Working out what a bacterial Hsp90-activator-like domain wants from a small binder

Target, an Activator of Hsp90 ATPase homologue 1/2-like C-terminal domain-containing protein from Bacteria: MKTQIGPLHVRRSAWIGAPPERVWPHFESFEAFNAWYGTGHRLIEYEPQVGGMVVTHAVADSKPGEALVFSGRVLVCDPPLELTFEQDWLGHGWLAPAKITMLLTPVNGGTLVEIIHHGFEATSTSPGEELNGFEAGWDNHHVLRLRELVEGG
Starting binder, a 66-residue minibinder: MKIKVLFQGEPLVIPVDSSVEELYKEFRQKAIDKIDNGYDVIRGFTANLVNDTEILAKMKLNIKKR

Predicted structure:
């Protein structure tokens, strides 16, 4: 793993019954990534290379009809093991972006997939409040959708 | 910084000088051991501030025999 993970983070993970080389194709294009990561929010841009953009839109309960915009550049793209990208909340006032790291670890002939939302220490002087807002939104559905695609394919 | 742990929603006693990294590595290794023994594993982990000097780590592990 090429990315350091600070103490404040959220992780969601599952085991997939296929090696990383069979999982990584689902990271290789907008269409492939959107099929699992674009559920629950909209994937707008996805360029899986260092310096490429990752952009998603979500809906805020407090302002119906207004999209929350998350945008950042890929920092690490190390097939078939790691994707890390910045995630800035545009217009929210963060001092620096958070990060999302996706790790594929070979385990017992399959893959332990981990999605890690981290780097909140740099976003504001109240990083616990920032993380708390995202913790409730993270469940296992993305990793389980990815597993469905890999194991069903 | 003081760390408290919930495992499956219940308090877990930990060594006084534990770090979030050490706690996660142990939790991750337990999941790997289950996978190696024929279990399917789905996990959640969160570590967050509850005040300026205290972190709460929450660990959930769902396993099923493969």

The binder meets the target with one helix and two strands. Its helix 1 faces target strand residues such as R11, W15, V107, L112 and E114. Its strand 2 pairs with the target strand running from H9 to W15 and also reaches the target helices around G128, L131, E135, N140, L144 and R147. Its strand 3 adds contacts to L8 and E135.

Every structure here is a model, and every binding outcome is a computed estimate that no experiment has tested. Each variant is built from the incumbent, the best design so far, and its changes are kept only if it is predicted to bind better.

1. Problem: Binder R28, on helix 1, forms a salt bridge with target E114, a hydrogen bond to T105 and a contact with L112. D36, further along the helix, only grazes V107 and N108. What does R28V + D36Q do?
Solution: It is predicted to be very harmful, and the incumbent stays. V28 keeps only a faint touch on L112, while Q36 gains a contact with N108. Valine has no charge to offer E114, which probably matters, though the two changes are not separated.

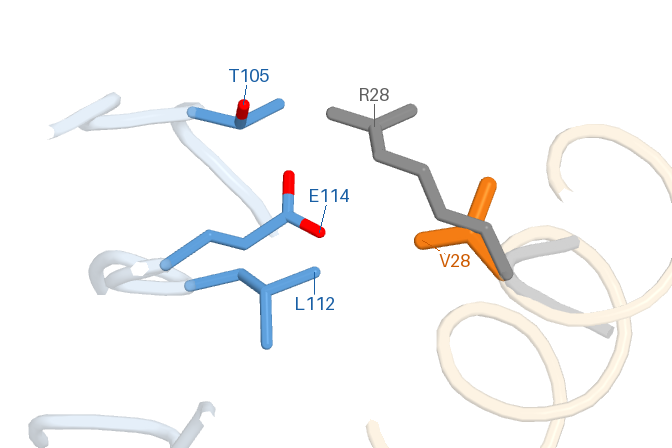
Close-up of R28V, with the old side chain gray, the new one orange and target residues T105, L112 and E114 blue. Each close-up shows one of several predicted models, with close polar atoms joined by dashes; the text follows the consensus of the predictions, so the two can differ.

2. Problem: Binder T46, on strand 2, hydrogen-bonds to target E135 and rests against it. What if it becomes greasy, as T46I?
Solution: Computed binding goes down sharply, so T46 remains. The model finds no dependable placement for this variant, so its new contacts cannot be read. A likely reason is that isoleucine's side chain cannot hydrogen-bond to E135.

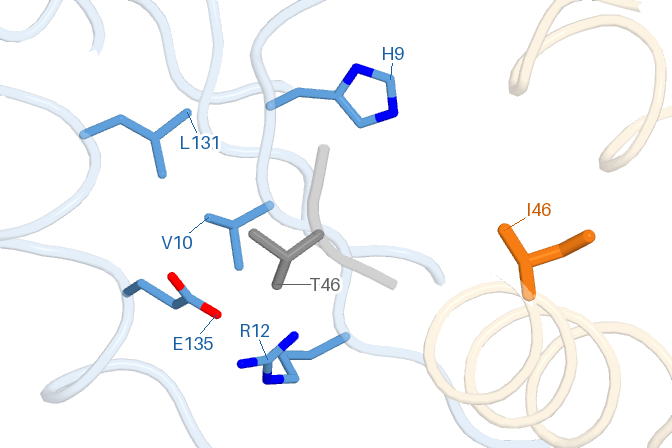
Close-up of T46I, laid onto the earlier design's pose, with target residues H9, V10, R12, L131 and E135.

3. Problem: Binder N48, on strand 2, hydrogen-bonds to the backbone of target G128 and touches G128 and L131. How does R28S + N48W fare, with a small polar residue on the helix and a large aromatic one on the strand?
Solution: The modelled interface deteriorates badly, and neither change is kept. S28 loses all steady contact with the target, including the salt bridge to E114. W48 reaches L131, N132 and E135 but gives up G128. The lost charge pair may contribute, but the pairing hides each change's share.

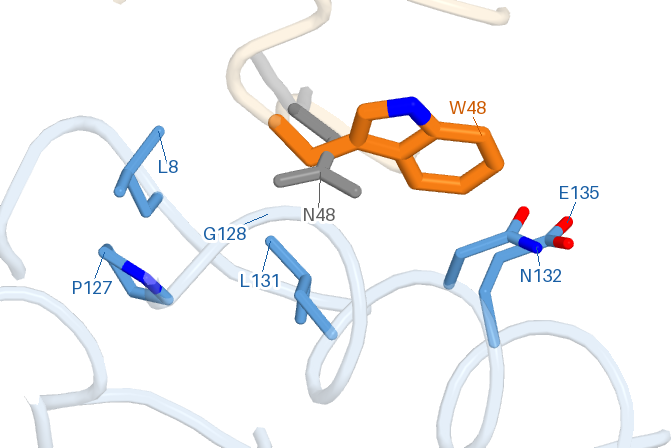
Close-up of N48W, with target residues L8, P127, G128, L131, N132 and E135.

4. Problem: Binder I32, on helix 1, sits against target V107, near the spot that D36 grazes. What does the gentle pair I32V + D36N do?
Solution: It is predicted to be harmless, about level with the incumbent, and is not carried forward. V32 still rests against V107, and N36 grazes V107 and N108 just as D36 did. Valine is only slightly smaller than isoleucine and equally greasy, which probably explains the small effect there.

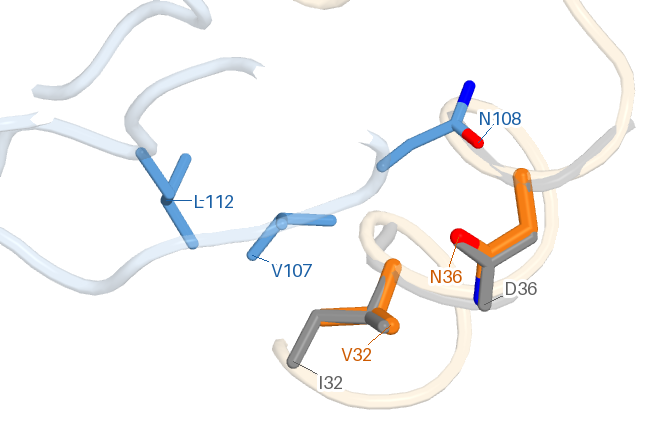
Close-up of I32V and D36N, with target residues V107, N108 and L112.

5. Problem: Binder I35, on helix 1, lies against target W15 and V107, and its backbone hydrogen-bonds to N108. F45, on strand 2, sits against H9 and pairs backbone to backbone with R11. What if the aromatic ring moves from one to the other, as I35F + F45I?
Solution: Very harmful, by prediction; both original residues stay. No dependable pose emerges, so the contacts cannot show which change does the damage.

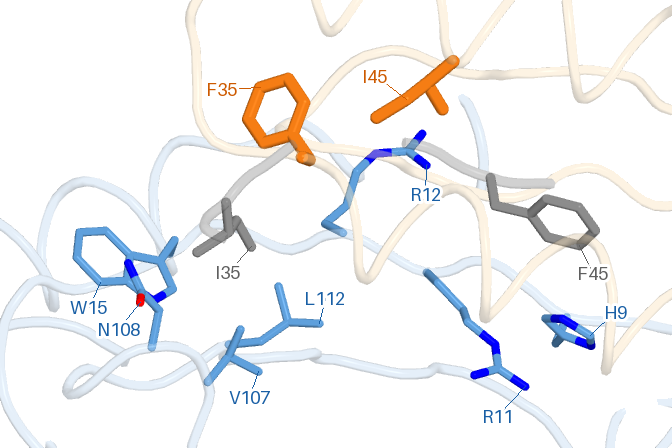
Close-up of I35F and F45I, laid onto the earlier design's pose, with target residues H9, R11, R12, W15, V107, N108 and L112.

6. Problem: Binder L49, on strand 2, touches target L8 and G128. What does F45L + L49F do, again moving a ring, this time along the same strand?
Solution: Computed binding falls a long way, and the incumbent holds. Yet L45 keeps every listed contact of F45, and F49 still touches L8, trading G128 for P127. Elsewhere, binder Y24 loses its hydrogen bond to E114. These contacts do not fully account for so large a drop.

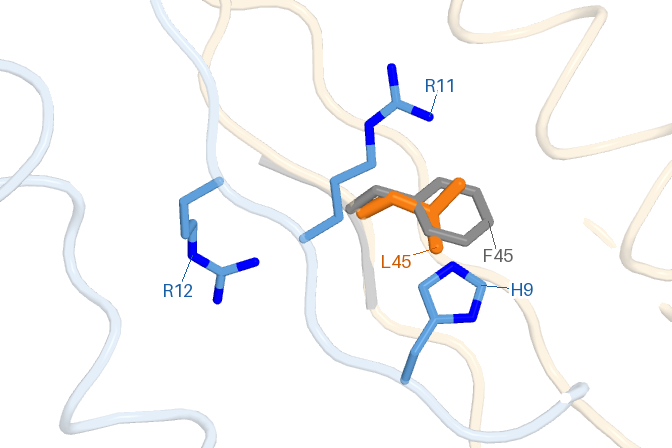
Close-up of F45L, with target residues H9, R11 and R12.

7. Problem: Binder I55, on strand 3, rests against target L8. What happens with I35P + I55V, which puts a proline into helix 1?
Solution: The modelled interface deteriorates severely, and the changes are dropped. Neither new residue has a dependable placement. Proline tends to disrupt helices, so I35P is a plausible culprit, though the pair leaves this unproven.

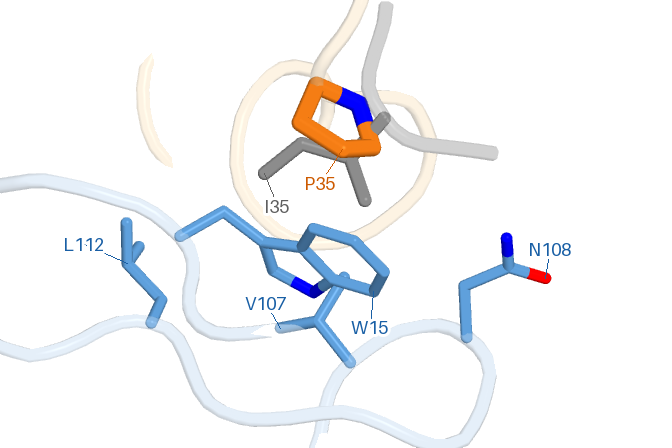
Close-up of I35P, laid onto the earlier design's pose, with target residues W15, V107, N108 and L112.

8. Problem: What if F45 keeps its ring but gains a hydroxyl, as F45Y alone?
Solution: The change is predicted to be harmful, clearly though not drastically, so phenylalanine stays. Y45 keeps the contact with target H9 and the backbone bonds to R11 and R12, and even adds a contact with R11. The contacts therefore do not explain the loss; the added polar group may simply suit this spot poorly.

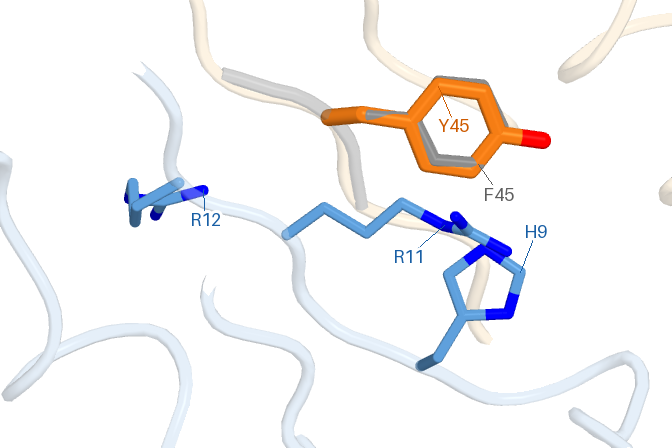
Close-up of F45Y, with target residues H9, R11 and R12.

9. Problem: Binder V20, on helix 1, touches target P7. What does V20A + T46L do, trimming one side chain and making the other greasy?
Solution: Predicted binding is far worse, and both changes are discarded. The pose is not dependable. Leucine, like isoleucine, cannot hydrogen-bond to E135 through its side chain, which may be part of the cause; the effect of V20A stays unknown.

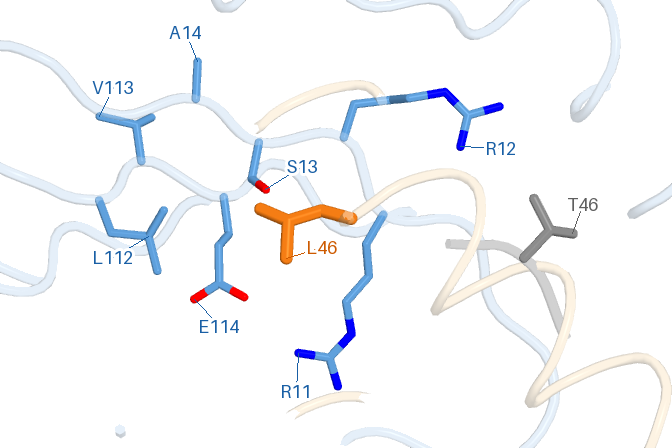
Close-up of T46L, laid onto the earlier design's pose, with target residues R11, R12, S13, A14, L112, V113 and E114.

10. Problem: How does F45M + I55N fare, with a flexible greasy residue on strand 2 and a polar one on strand 3?
Solution: It is predicted to be very harmful, leaving the incumbent as it was. Neither residue is placed with confidence. Asparagine is a poor match for greasy L8, a possible reason, but F45M may share the blame.

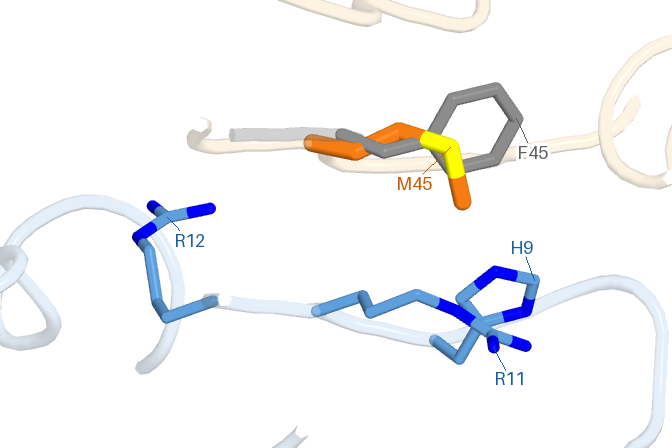
Close-up of F45M, with target residues H9, R11 and R12.

11. Problem: Binder I42, on strand 2, sits against target N140, L144 and R147. What does R28K + I42V do, with one change keeping its charge and the other its greasiness?
Solution: Computed binding goes up clearly, and both changes are carried forward in a new incumbent. K28 keeps the salt bridge to E114, the hydrogen bond to T105 and the contact with L112, and also rests against T105. V42 keeps N140 and L144 but lets go of R147. Preserved charge probably helps K28 succeed here, but the gain cannot be assigned to either change.

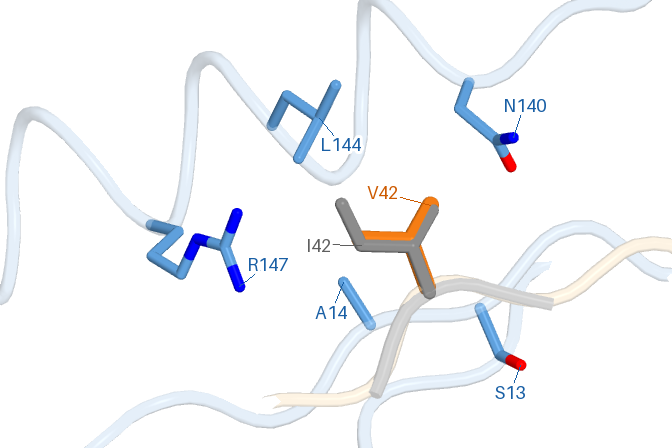
Close-up of I42V, with target residues S13, A14, N140, L144 and R147.

12. Problem: Binder R66, in the loop at the chain's end, lies against target W15. What if V20L + R66G lengthens one side chain and removes another?
Solution: The modelled interface becomes far worse, so neither change is kept. L20 still touches P7, while G66 has no steady contact with the target. Losing the contact with W15 may matter, but V20L is not cleared.

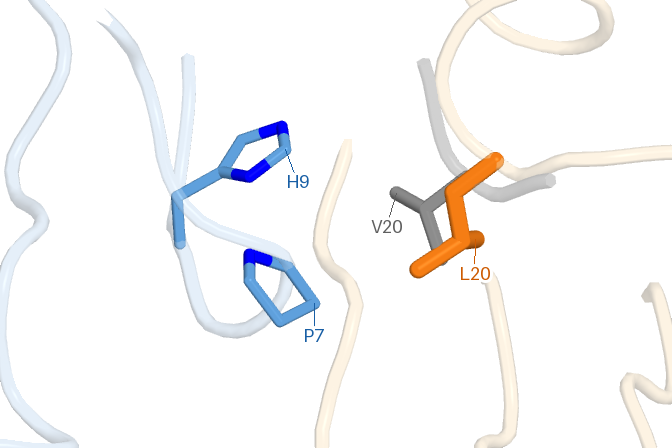
Close-up of V20L, with target residues P7 and H9.

13. Problem: What if V20 becomes charged, as V20D alone?
Solution: A large predicted loss follows, and valine stays. D20 still touches P7, so the contact itself is not what disappears. The likely trouble is a charged group placed against a greasy proline.

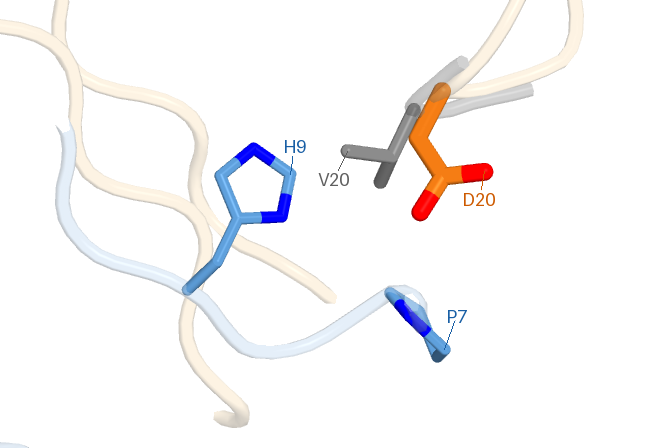
Close-up of V20D, with target residues P7 and H9.

14. Problem: What does K28A + I35L do to helix 1 of the new incumbent?
Solution: It is predicted to be very harmful, and K28 and I35 remain. A28 has no steady contact, so the bonds to E114 and T105 vanish. L35 keeps W15 but loses V107 and the backbone hydrogen bond to N108. Removing the lysine's charge is a probable cause, with I35L a possible partner in it.

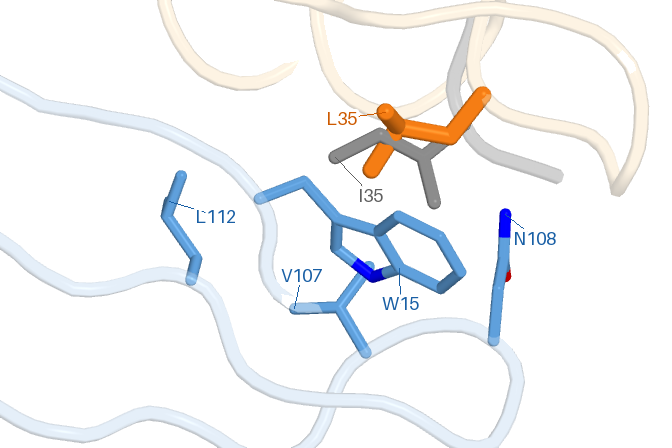
Close-up of I35L, with target residues W15, V107, N108 and L112.

15. Problem: Binder A47, on strand 2, pairs backbone to backbone with target H9. What happens with T46L + A47Q?
Solution: Computed binding drops heavily, and the incumbent survives. There is no trustworthy pose to read. T46L again removes the side chain that bonds to E135, which probably hurts, but A47Q is never tested apart from it.

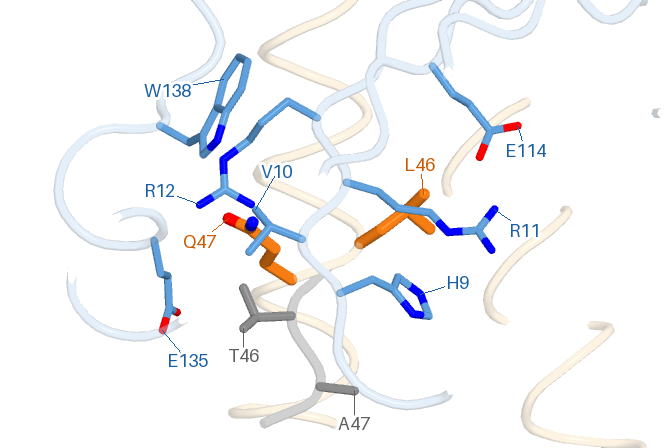
Close-up of T46L and A47Q, laid onto the earlier design's pose, with target residues H9, V10, R11, R12, E114, E135 and W138.

16. Problem: Binder D40, on strand 2, now only grazes target W15 and R147. What does D40L + N48Y do?
Solution: The prediction is far worse, and neither change is adopted. Both new residues lack a dependable placement. Leucine offers R147 no polar partner, and tyrosine is much bulkier than asparagine; either could be at fault.

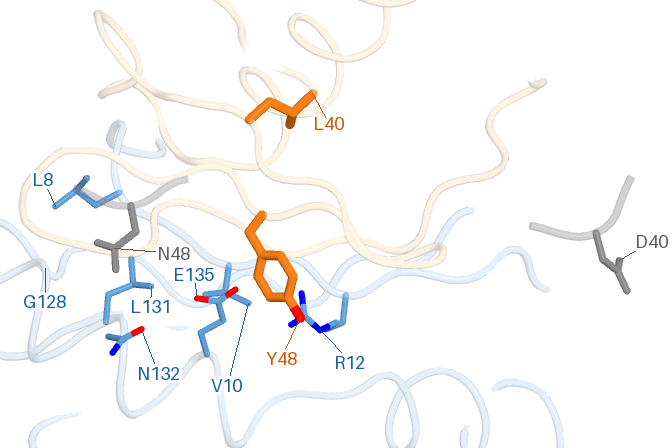
Close-up of N48Y and D40L, laid onto the earlier design's pose, with target residues L8, V10, R12, G128, L131, N132 and E135.

17. Problem: Binder K58, on strand 3, forms a salt bridge with target E135. What does V20F + K58Q do?
Solution: The modelled interface deteriorates greatly, and the incumbent stands. F20 touches more of the target, reaching G6, P7 and H9, but Q58 has no steady contact. T46 also loses its hydrogen bond to E135, and N48 loses G128. Giving up the charge pair at E135 may be costly, though F20's bulk could also play a part.

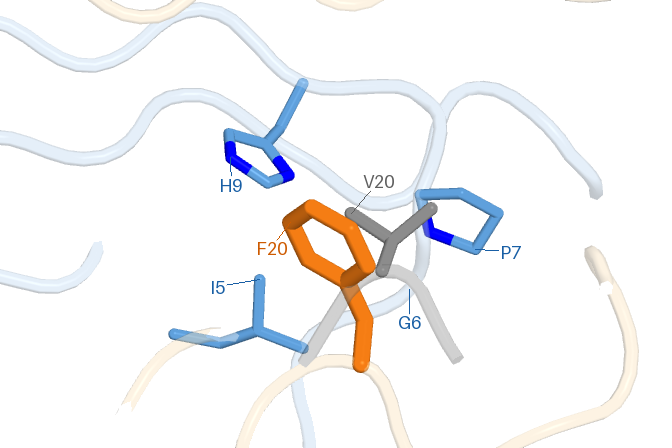
Close-up of V20F, with the old binder laid onto the new pose and target residues I5, G6, P7 and H9.

18. Problem: What if D40 loses its charge but stays polar, as D40T alone?
Solution: This is predicted to be helpful, a clear gain, and T40 joins the incumbent. It forms a hydrogen bond to R147 where D40 made only glancing contact. K28 loses its contact with T105, which evidently does not cancel the benefit. A definite polar bond probably serves better here than a charge that is poorly engaged.

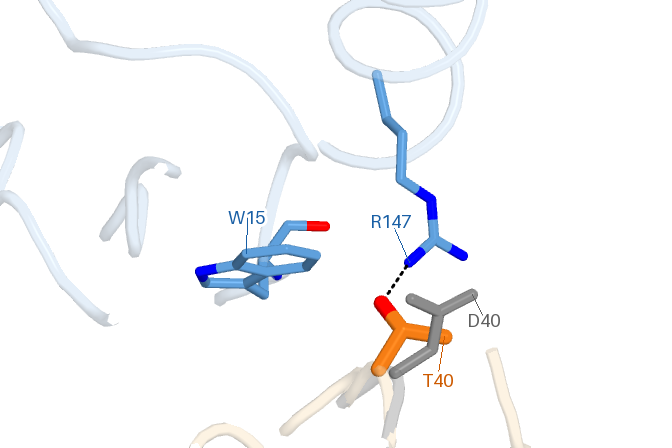
Close-up of D40T, with target residues W15 and R147.

The best design overall carries R28K, I42V and D40T, and is predicted to bind far better than the start: MKIKVLFQGEPLVIPVDSSVEELYKEFKQKAIDKIDNGYTVVRGFTANLVNDTEILAKMKLNIKKR

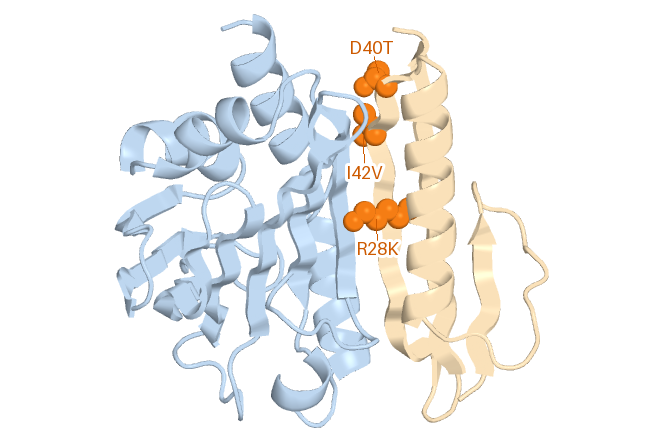
The whole final complex, with the target pale blue, the binder pale orange and the side chains that differ from the start as orange spheres.

What does this target want from a binder? On helix 1, the predictions favor a positive side chain at position 28, facing E114: lysine sits in the best design, while valine, serine and alanine all appear in much weaker variants, each alongside another change. Position 20 favors valine against P7. Aspartate fails there on its own; alanine, leucine and phenylalanine fail only in company, so their own effects are open. Position 32 tolerates isoleucine or valine against V107. Isoleucine at 35 is the safe choice beside W15 and V107, though its replacements were never tested alone.

On strand 2, threonine at 46 looks important for its bond to E135: isoleucine fails alone, and leucine fails in both pairs that include it. Phenylalanine at 45 is favored over tyrosine, and the other greasy substitutes appear only in poor pairs. Position 40 favors a small polar residue that can bond to R147, and valine at 42 is acceptable against N140 and L144. Asparagine at 48 is best kept for G128, with the caution that its large aromatic replacements came with other changes.

At the edges, the predictions lean toward keeping K58 for E135, I55 for L8 and R66 for W15, again on evidence from pairs. Above all, avoid removing a side chain that answers E114 or E135, and avoid putting a negative charge against P7. Finally, do not judge a variant by its contacts alone: several keep or gain them and are still predicted to bind worse.